# A nanobody against a bacterial plasmid stabilisation system protein

The target was a bacterial plasmid stabilisation system protein.

Target sequence: MYQIRILDEATNELSRLDKTVAKQIAKRITWLAENFDNIRPEPLSANLAGFYKLRVGDYRVVYEVFDTERCLIIHKIGHRREVYR

Starting nanobody, numbered sequentially along the chain: EVQLVESGGGLVQAGGSLRLSCAASGFTFSRAVMGWYRQAPGKQRVVVASILLDILTYYSNSVKGRFTISRDNAKNTVYLQMNSLKPEDTAVYYCAKEKEFYLGEIRPTYDYWGQGTQVTVSS

All structures and binding effects described here were predicted, and none was measured.

The first step changed the nanobody at R31T in CDR1 and G104Y in CDR3. R31 had sat near the like charge of target R16, and G104 had grazed target Q3. Predicted binding was weaker, so the starting design was kept. The threonine only brushed target T11, N12 and S15, while the tyrosine lay against target M1, Q3 and A33. Binder L103 lost its contact with target M1, suggesting that the new ring competed with its neighbour.

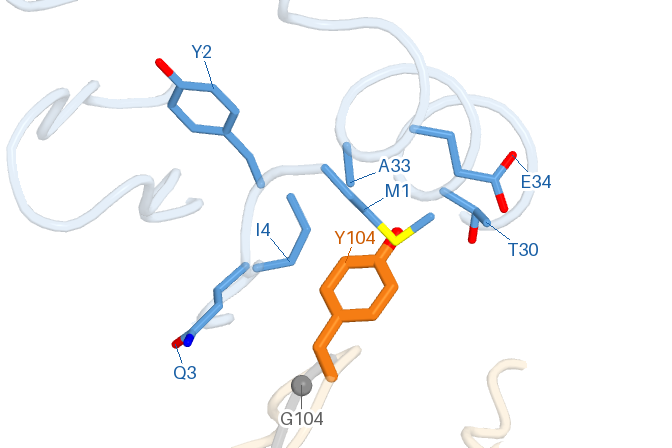
G104Y beside target M1, Q3 and A33, with the old side chain gray, the new one orange and target residues blue. Dashes in these pictures mark polar contacts in a single prediction; some don't hold up in repeat predictions, and the text doesn't count them.

Next came L52I and L53T in CDR2, where L52 had rested on target T11, and L53 on target L14 and S15. Predicted binding became much weaker, and the variant could not be placed reliably on the target. Both replacements branch close to the backbone and may have fitted this helical surface less well than leucine.

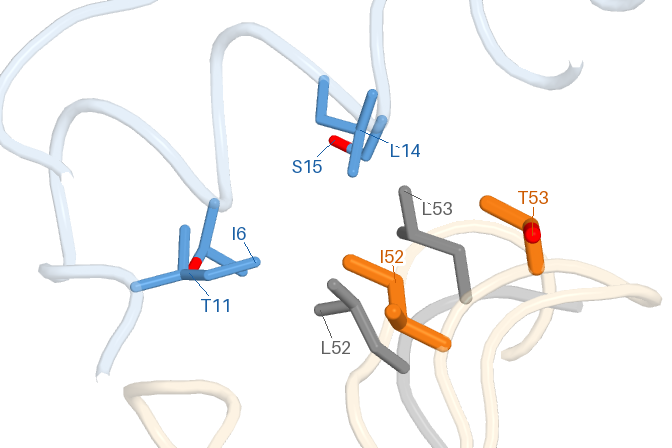
L52I and L53T near target T11, L14 and S15.

F101T and L103E altered CDR3. F101 had paired its backbone with target I6 and packed against it, and L103 had done the same with target I4 while also touching target M1. The result was much weaker predicted binding, with no dependable bound structure. Polar replacements probably removed hydrophobic support for the pairing with the target strand.

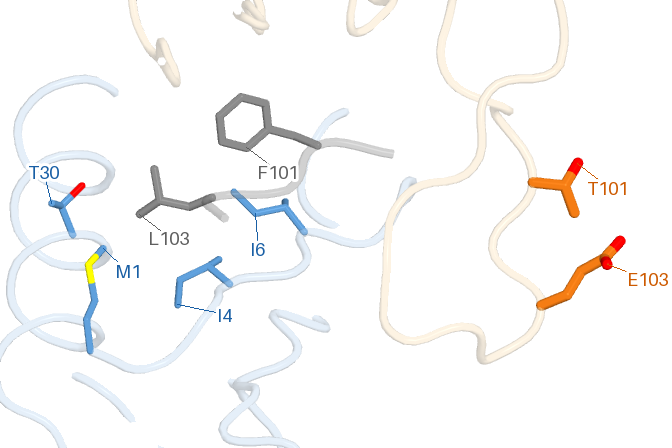
F101T and L103E, overlaid on the earlier design's pose, with target M1, I4 and I6.

The fourth step combined I55Y in CDR2 with Y102E in CDR3. I55 had nestled among target L14, A22, K23 and A26, and Y102 had lain against target R5 and hydrogen-bonded to it. Binding was predicted to be much weaker, and the binder's placement was uncertain. Tyrosine may have been too bulky at position 55, and glutamate, although opposite in charge to arginine, offered no ring to pack against it.

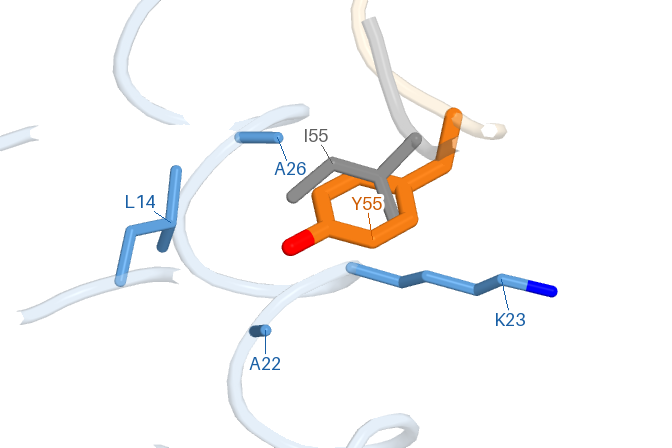
I55Y among target L14, A22, K23 and A26.

E100D was then paired with L103E in CDR3. E100 had formed a salt bridge with target R5 and touched target L7, while L103 had contacted target M1 and I4. Predicted binding was much weaker, and no reliable complex emerged. With L103E common to this step and the third, a charge beside hydrophobic target residues was a plausible cause.

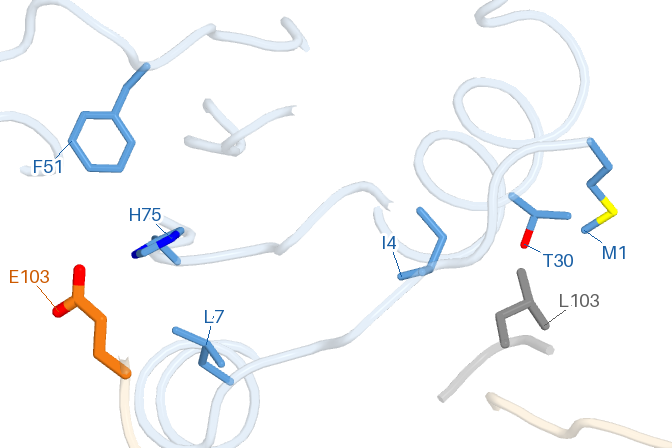
L103E, overlaid on the earlier design's pose, with target M1, I4 and T30.

The sixth step put E100D together with I106M, also in CDR3. E100 had engaged target R5 and L7, and I106 had met target Q3 through packing and a backbone hydrogen bond. Predicted binding was stronger, and this became the best design so far. The aspartate kept the salt bridge and added a hydrogen bond to the backbone of target D8. The methionine kept the backbone bond and reached target C71. A shorter acid and a longer, flexible hydrophobic chain may each have fitted better.

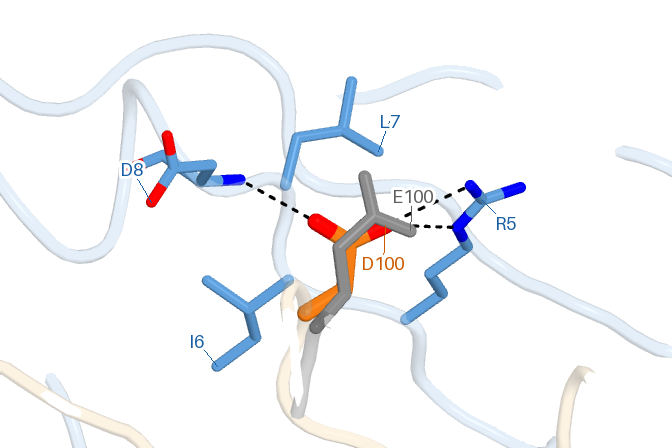
E100D alongside target R5, I6, L7 and D8.

On that background came I55V in CDR2 and E98L in CDR3. I55 had been touching target A22, K23 and A26, whereas E98 had no lasting target contact. The pair gave stronger predicted binding and was carried forward. Valine kept the same partners, and L98 made no stable contact. Binder L52 gained target L14, and binder D100 gained target I6 while nearing the like charge of target D8. The smaller valine may have let CDR2 settle closer, though an indirect effect of E98L was also possible.

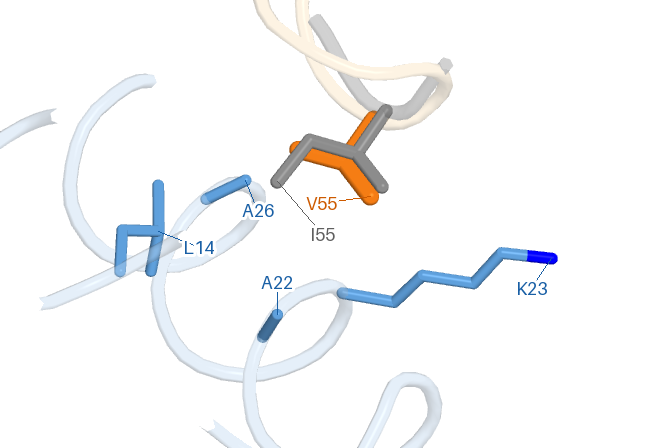
I55V with target L14, A22, K23 and A26.

Y102Q and M106N followed in CDR3. Y102 had packed and hydrogen-bonded with target R5, and M106 by now spanned target Q3, I4, R5 and C71. Predicted binding came out much weaker. The glutamine only skimmed target I4 and R5, and the asparagine engaged target Q3 alone. Packing on target I6, D8 and L14 was also lost elsewhere. The polar amides apparently could not replace the broad surfaces of tyrosine and methionine.

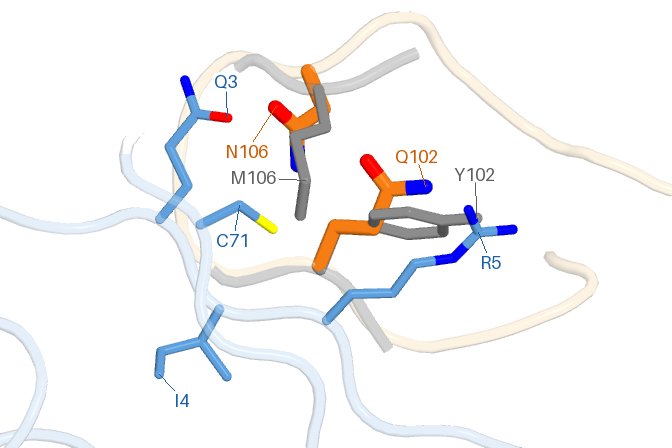
Y102Q and M106N with target Q3, I4, R5 and C71.

The ninth step made D54Y and L56Q in CDR2. D54 had held a salt bridge with target K19, and L56 had leaned on target A26. This variant had much weaker predicted binding. The tyrosine lay against target K19 and K23, and the glutamine hydrogen-bonded to target T30. These contacts seemingly did not repay the loss of a charge pair and a hydrophobic contact.

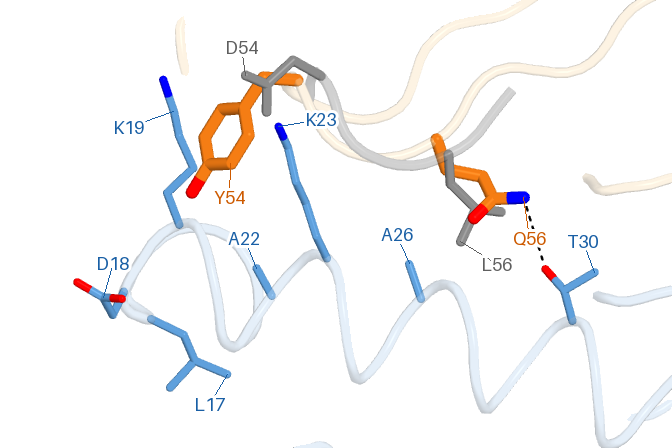
D54Y and L56Q near target K19, K23, A26 and T30.

L53F in CDR2 was tried with G104A in CDR3. L53 had covered target L14 and S15, and G104 had scarcely reached target Q3. Predicted binding was much weaker. The phenylalanine added target T11 and the alanine packed against target Q3, but binder L52, V55 and D100 lost target L14, A26 and I6, respectively. Added bulk may have gained local contacts by displacing other parts of the loops.

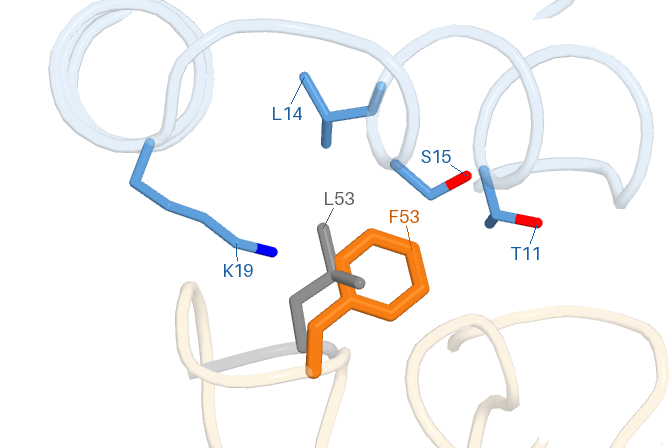
L53F beside target T11, L14, S15 and K19.

The next changes were V55I in CDR2 and M106L in CDR3. V55 had touched target A22, K23 and A26, and M106 target Q3, I4, R5 and C71. Against the best design so far, predicted binding was weaker. Isoleucine kept valine's partners, but leucine reached only target Q3. The contacts of binder L52 with target L14 and binder D100 with target I6 disappeared, consistent with valine allowing a closer fit.

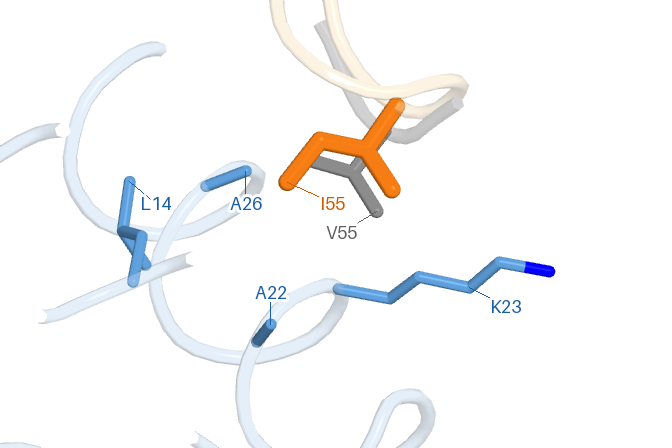
V55I among target L14, A22, K23 and A26.

M106L was also combined with its CDR3 neighbour E105N. E105 had only brushed target Q3, while M106 had stretched across target Q3, I4, R5 and C71. Weaker predicted binding followed. N105 made a backbone hydrogen bond to target Q3, and leucine again touched only that residue. Its shorter reach was a likely factor in both steps, although M106L was never tested alone.

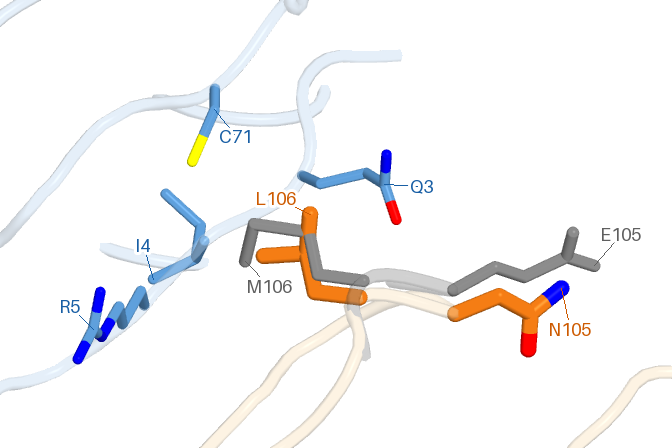
E105N and M106L with target Q3, I4, R5 and C71.

The thirteenth step was the single change D111A, at a CDR3 position without lasting target contact. Predicted binding became much stronger, making this the best design so far. The alanine did not engage the target either, but binder T109 gained a hydrogen bond to target R5 as binder Y102 lost its own, and binder D100 left target I6. These shifts did not clearly explain so large a gain. Removing the charge may have favored a loop shape suited to binding.

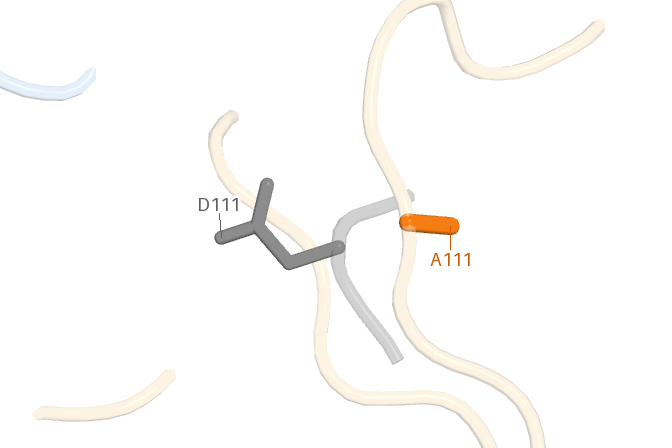
D111A, with no target residue close enough to be drawn.

With A111 in place, V55F in CDR2 was joined by M106G in CDR3. V55 had sat against target A22, K23 and A26, and M106 against target Q3, I4 and R5. The prediction was for much weaker binding. The phenylalanine additionally reached target K19, but binder L52 lost target L14, and the glycine hardly met target Q3. Crowding at one site and missing packing at the other could both have contributed.

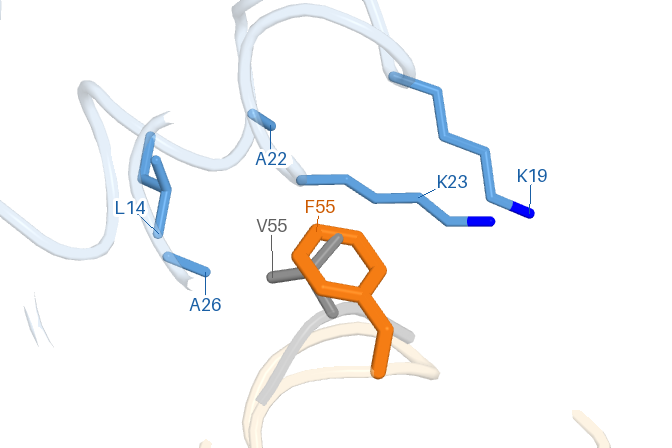
V55F near target L14, K19, A22, K23 and A26.

L53D and L56Q replaced CDR2 leucines, the first of which had touched target L14 and S15 and the second target A26. Predicted binding was much weaker, with no trustworthy placement of the binder. Burying charged or polar groups against leucine and alanine strips away their water without offering a partner, which may explain the result.

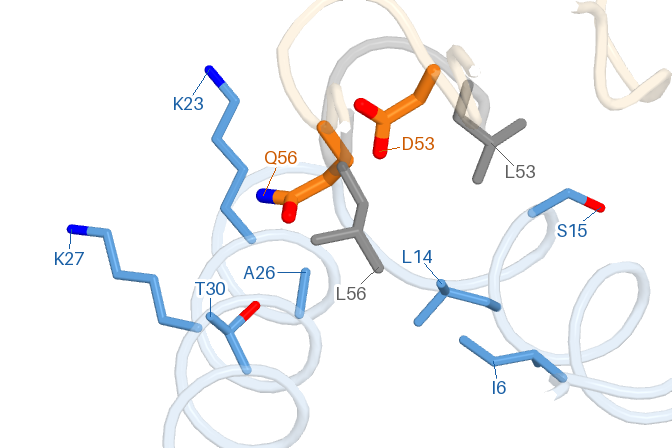
L53D and L56Q, overlaid on the earlier design's pose, with target L14, S15 and A26.

The sixteenth step made D100G and G104A in CDR3. D100 had formed a salt bridge with target R5, touched target L7 and bonded to the backbone of target D8, while G104 had grazed target Q3. The pair left predicted binding much weaker. G100 kept only glancing contacts, and as A104 settled on target Q3, binder M106 lost its packing on target Q3 and I4. Losing the acid probably mattered, and the alanine may have disturbed the loop.

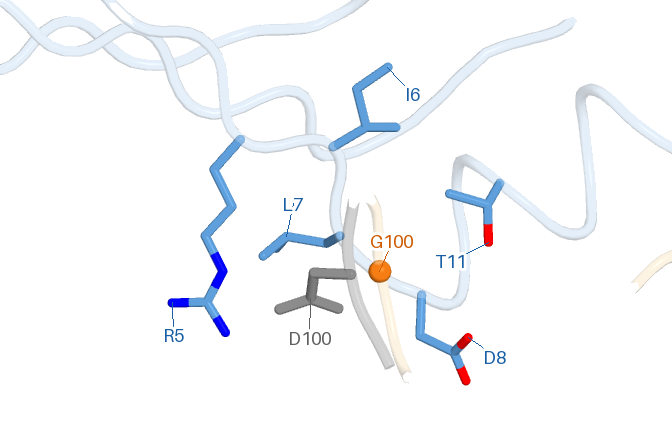
D100G alongside target R5, L7, D8 and T11.

D100S, made alone, replaced the same CDR3 aspartate that had engaged target R5, L7 and D8. Predicted binding was much weaker. Serine still touched target R5 and hydrogen-bonded to it, but the salt bridge and the bond to target D8 were gone, as was the bond from binder T109 to target R5. The position therefore seemed to need a carboxylate, despite the like charge nearby.

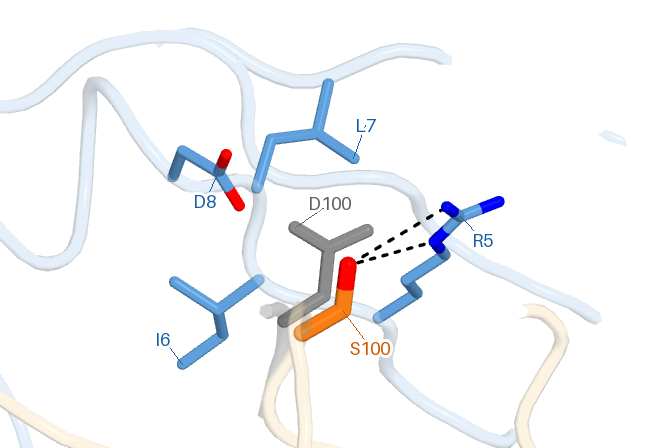
D100S with target R5, I6, L7 and D8.

D54G in CDR2 was then paired with M106P in CDR3. D54 had formed a salt bridge with target K19, and M106 had covered target Q3, I4 and R5, with a backbone hydrogen bond to the first. Binding was predicted to be much weaker. Neither new residue held a target contact, and binder L52 and V55 lost target L14 and A22, respectively. Glycine offered no charge, and proline probably distorted the backbone near the target strand.

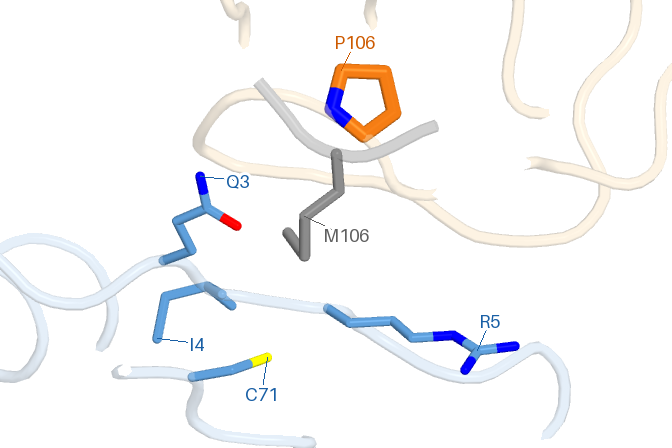
M106P beside target Q3, I4, R5 and C71.

The best design overall came from the thirteenth step and carried I55V, E98L, E100D, I106M and D111A. Its interface was modelled with confidence, and its predicted binding was much stronger than that of the starting nanobody.

Its sequence: EVQLVESGGGLVQAGGSLRLSCAASGFTFSRAVMGWYRQAPGKQRVVVASILLDVLTYYSNSVKGRFTISRDNAKNTVYLQMNSLKPEDTAVYYCAKLKDFYLGEMRPTYAYWGQGTQVTVSS

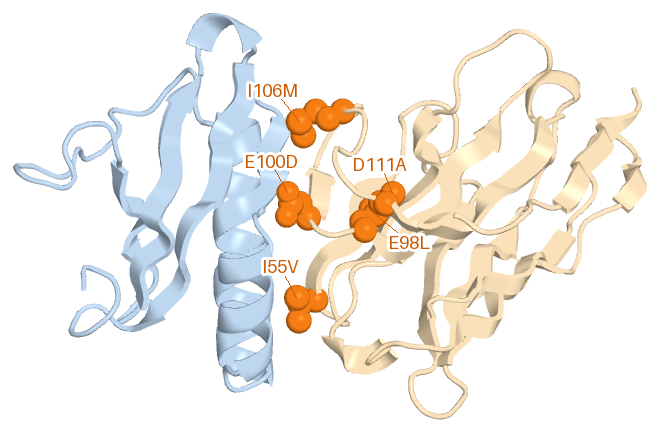
The whole final complex, with the target pale blue, the binder pale orange and side chains that differ from the start as orange spheres.

On the target's helices, the predictions favored modestly sized hydrophobic side chains in CDR2: leucines at 52, 53 and 56 and valine at 55, with D54 facing target K19. Along the target strand, they favored CDR3 backbone pairing through hydrophobic F101 and L103, with tyrosine at 102, glycine at 104 and the long, flexible methionine at 106. Most of these preferences came from paired changes. Those isolated by single changes were aspartate over serine at binder position 100, facing target R5, and alanine over aspartate at 111, outside the contact surface.

The predictions argued against aromatic bulk at binder positions 53 and 55, polar or charged replacements for the hydrophobic contacts, losing the acid at 54 or 100, adding a side chain at 104 and shortening the one at 106. New local contacts generally did not help when established ones were lost with them.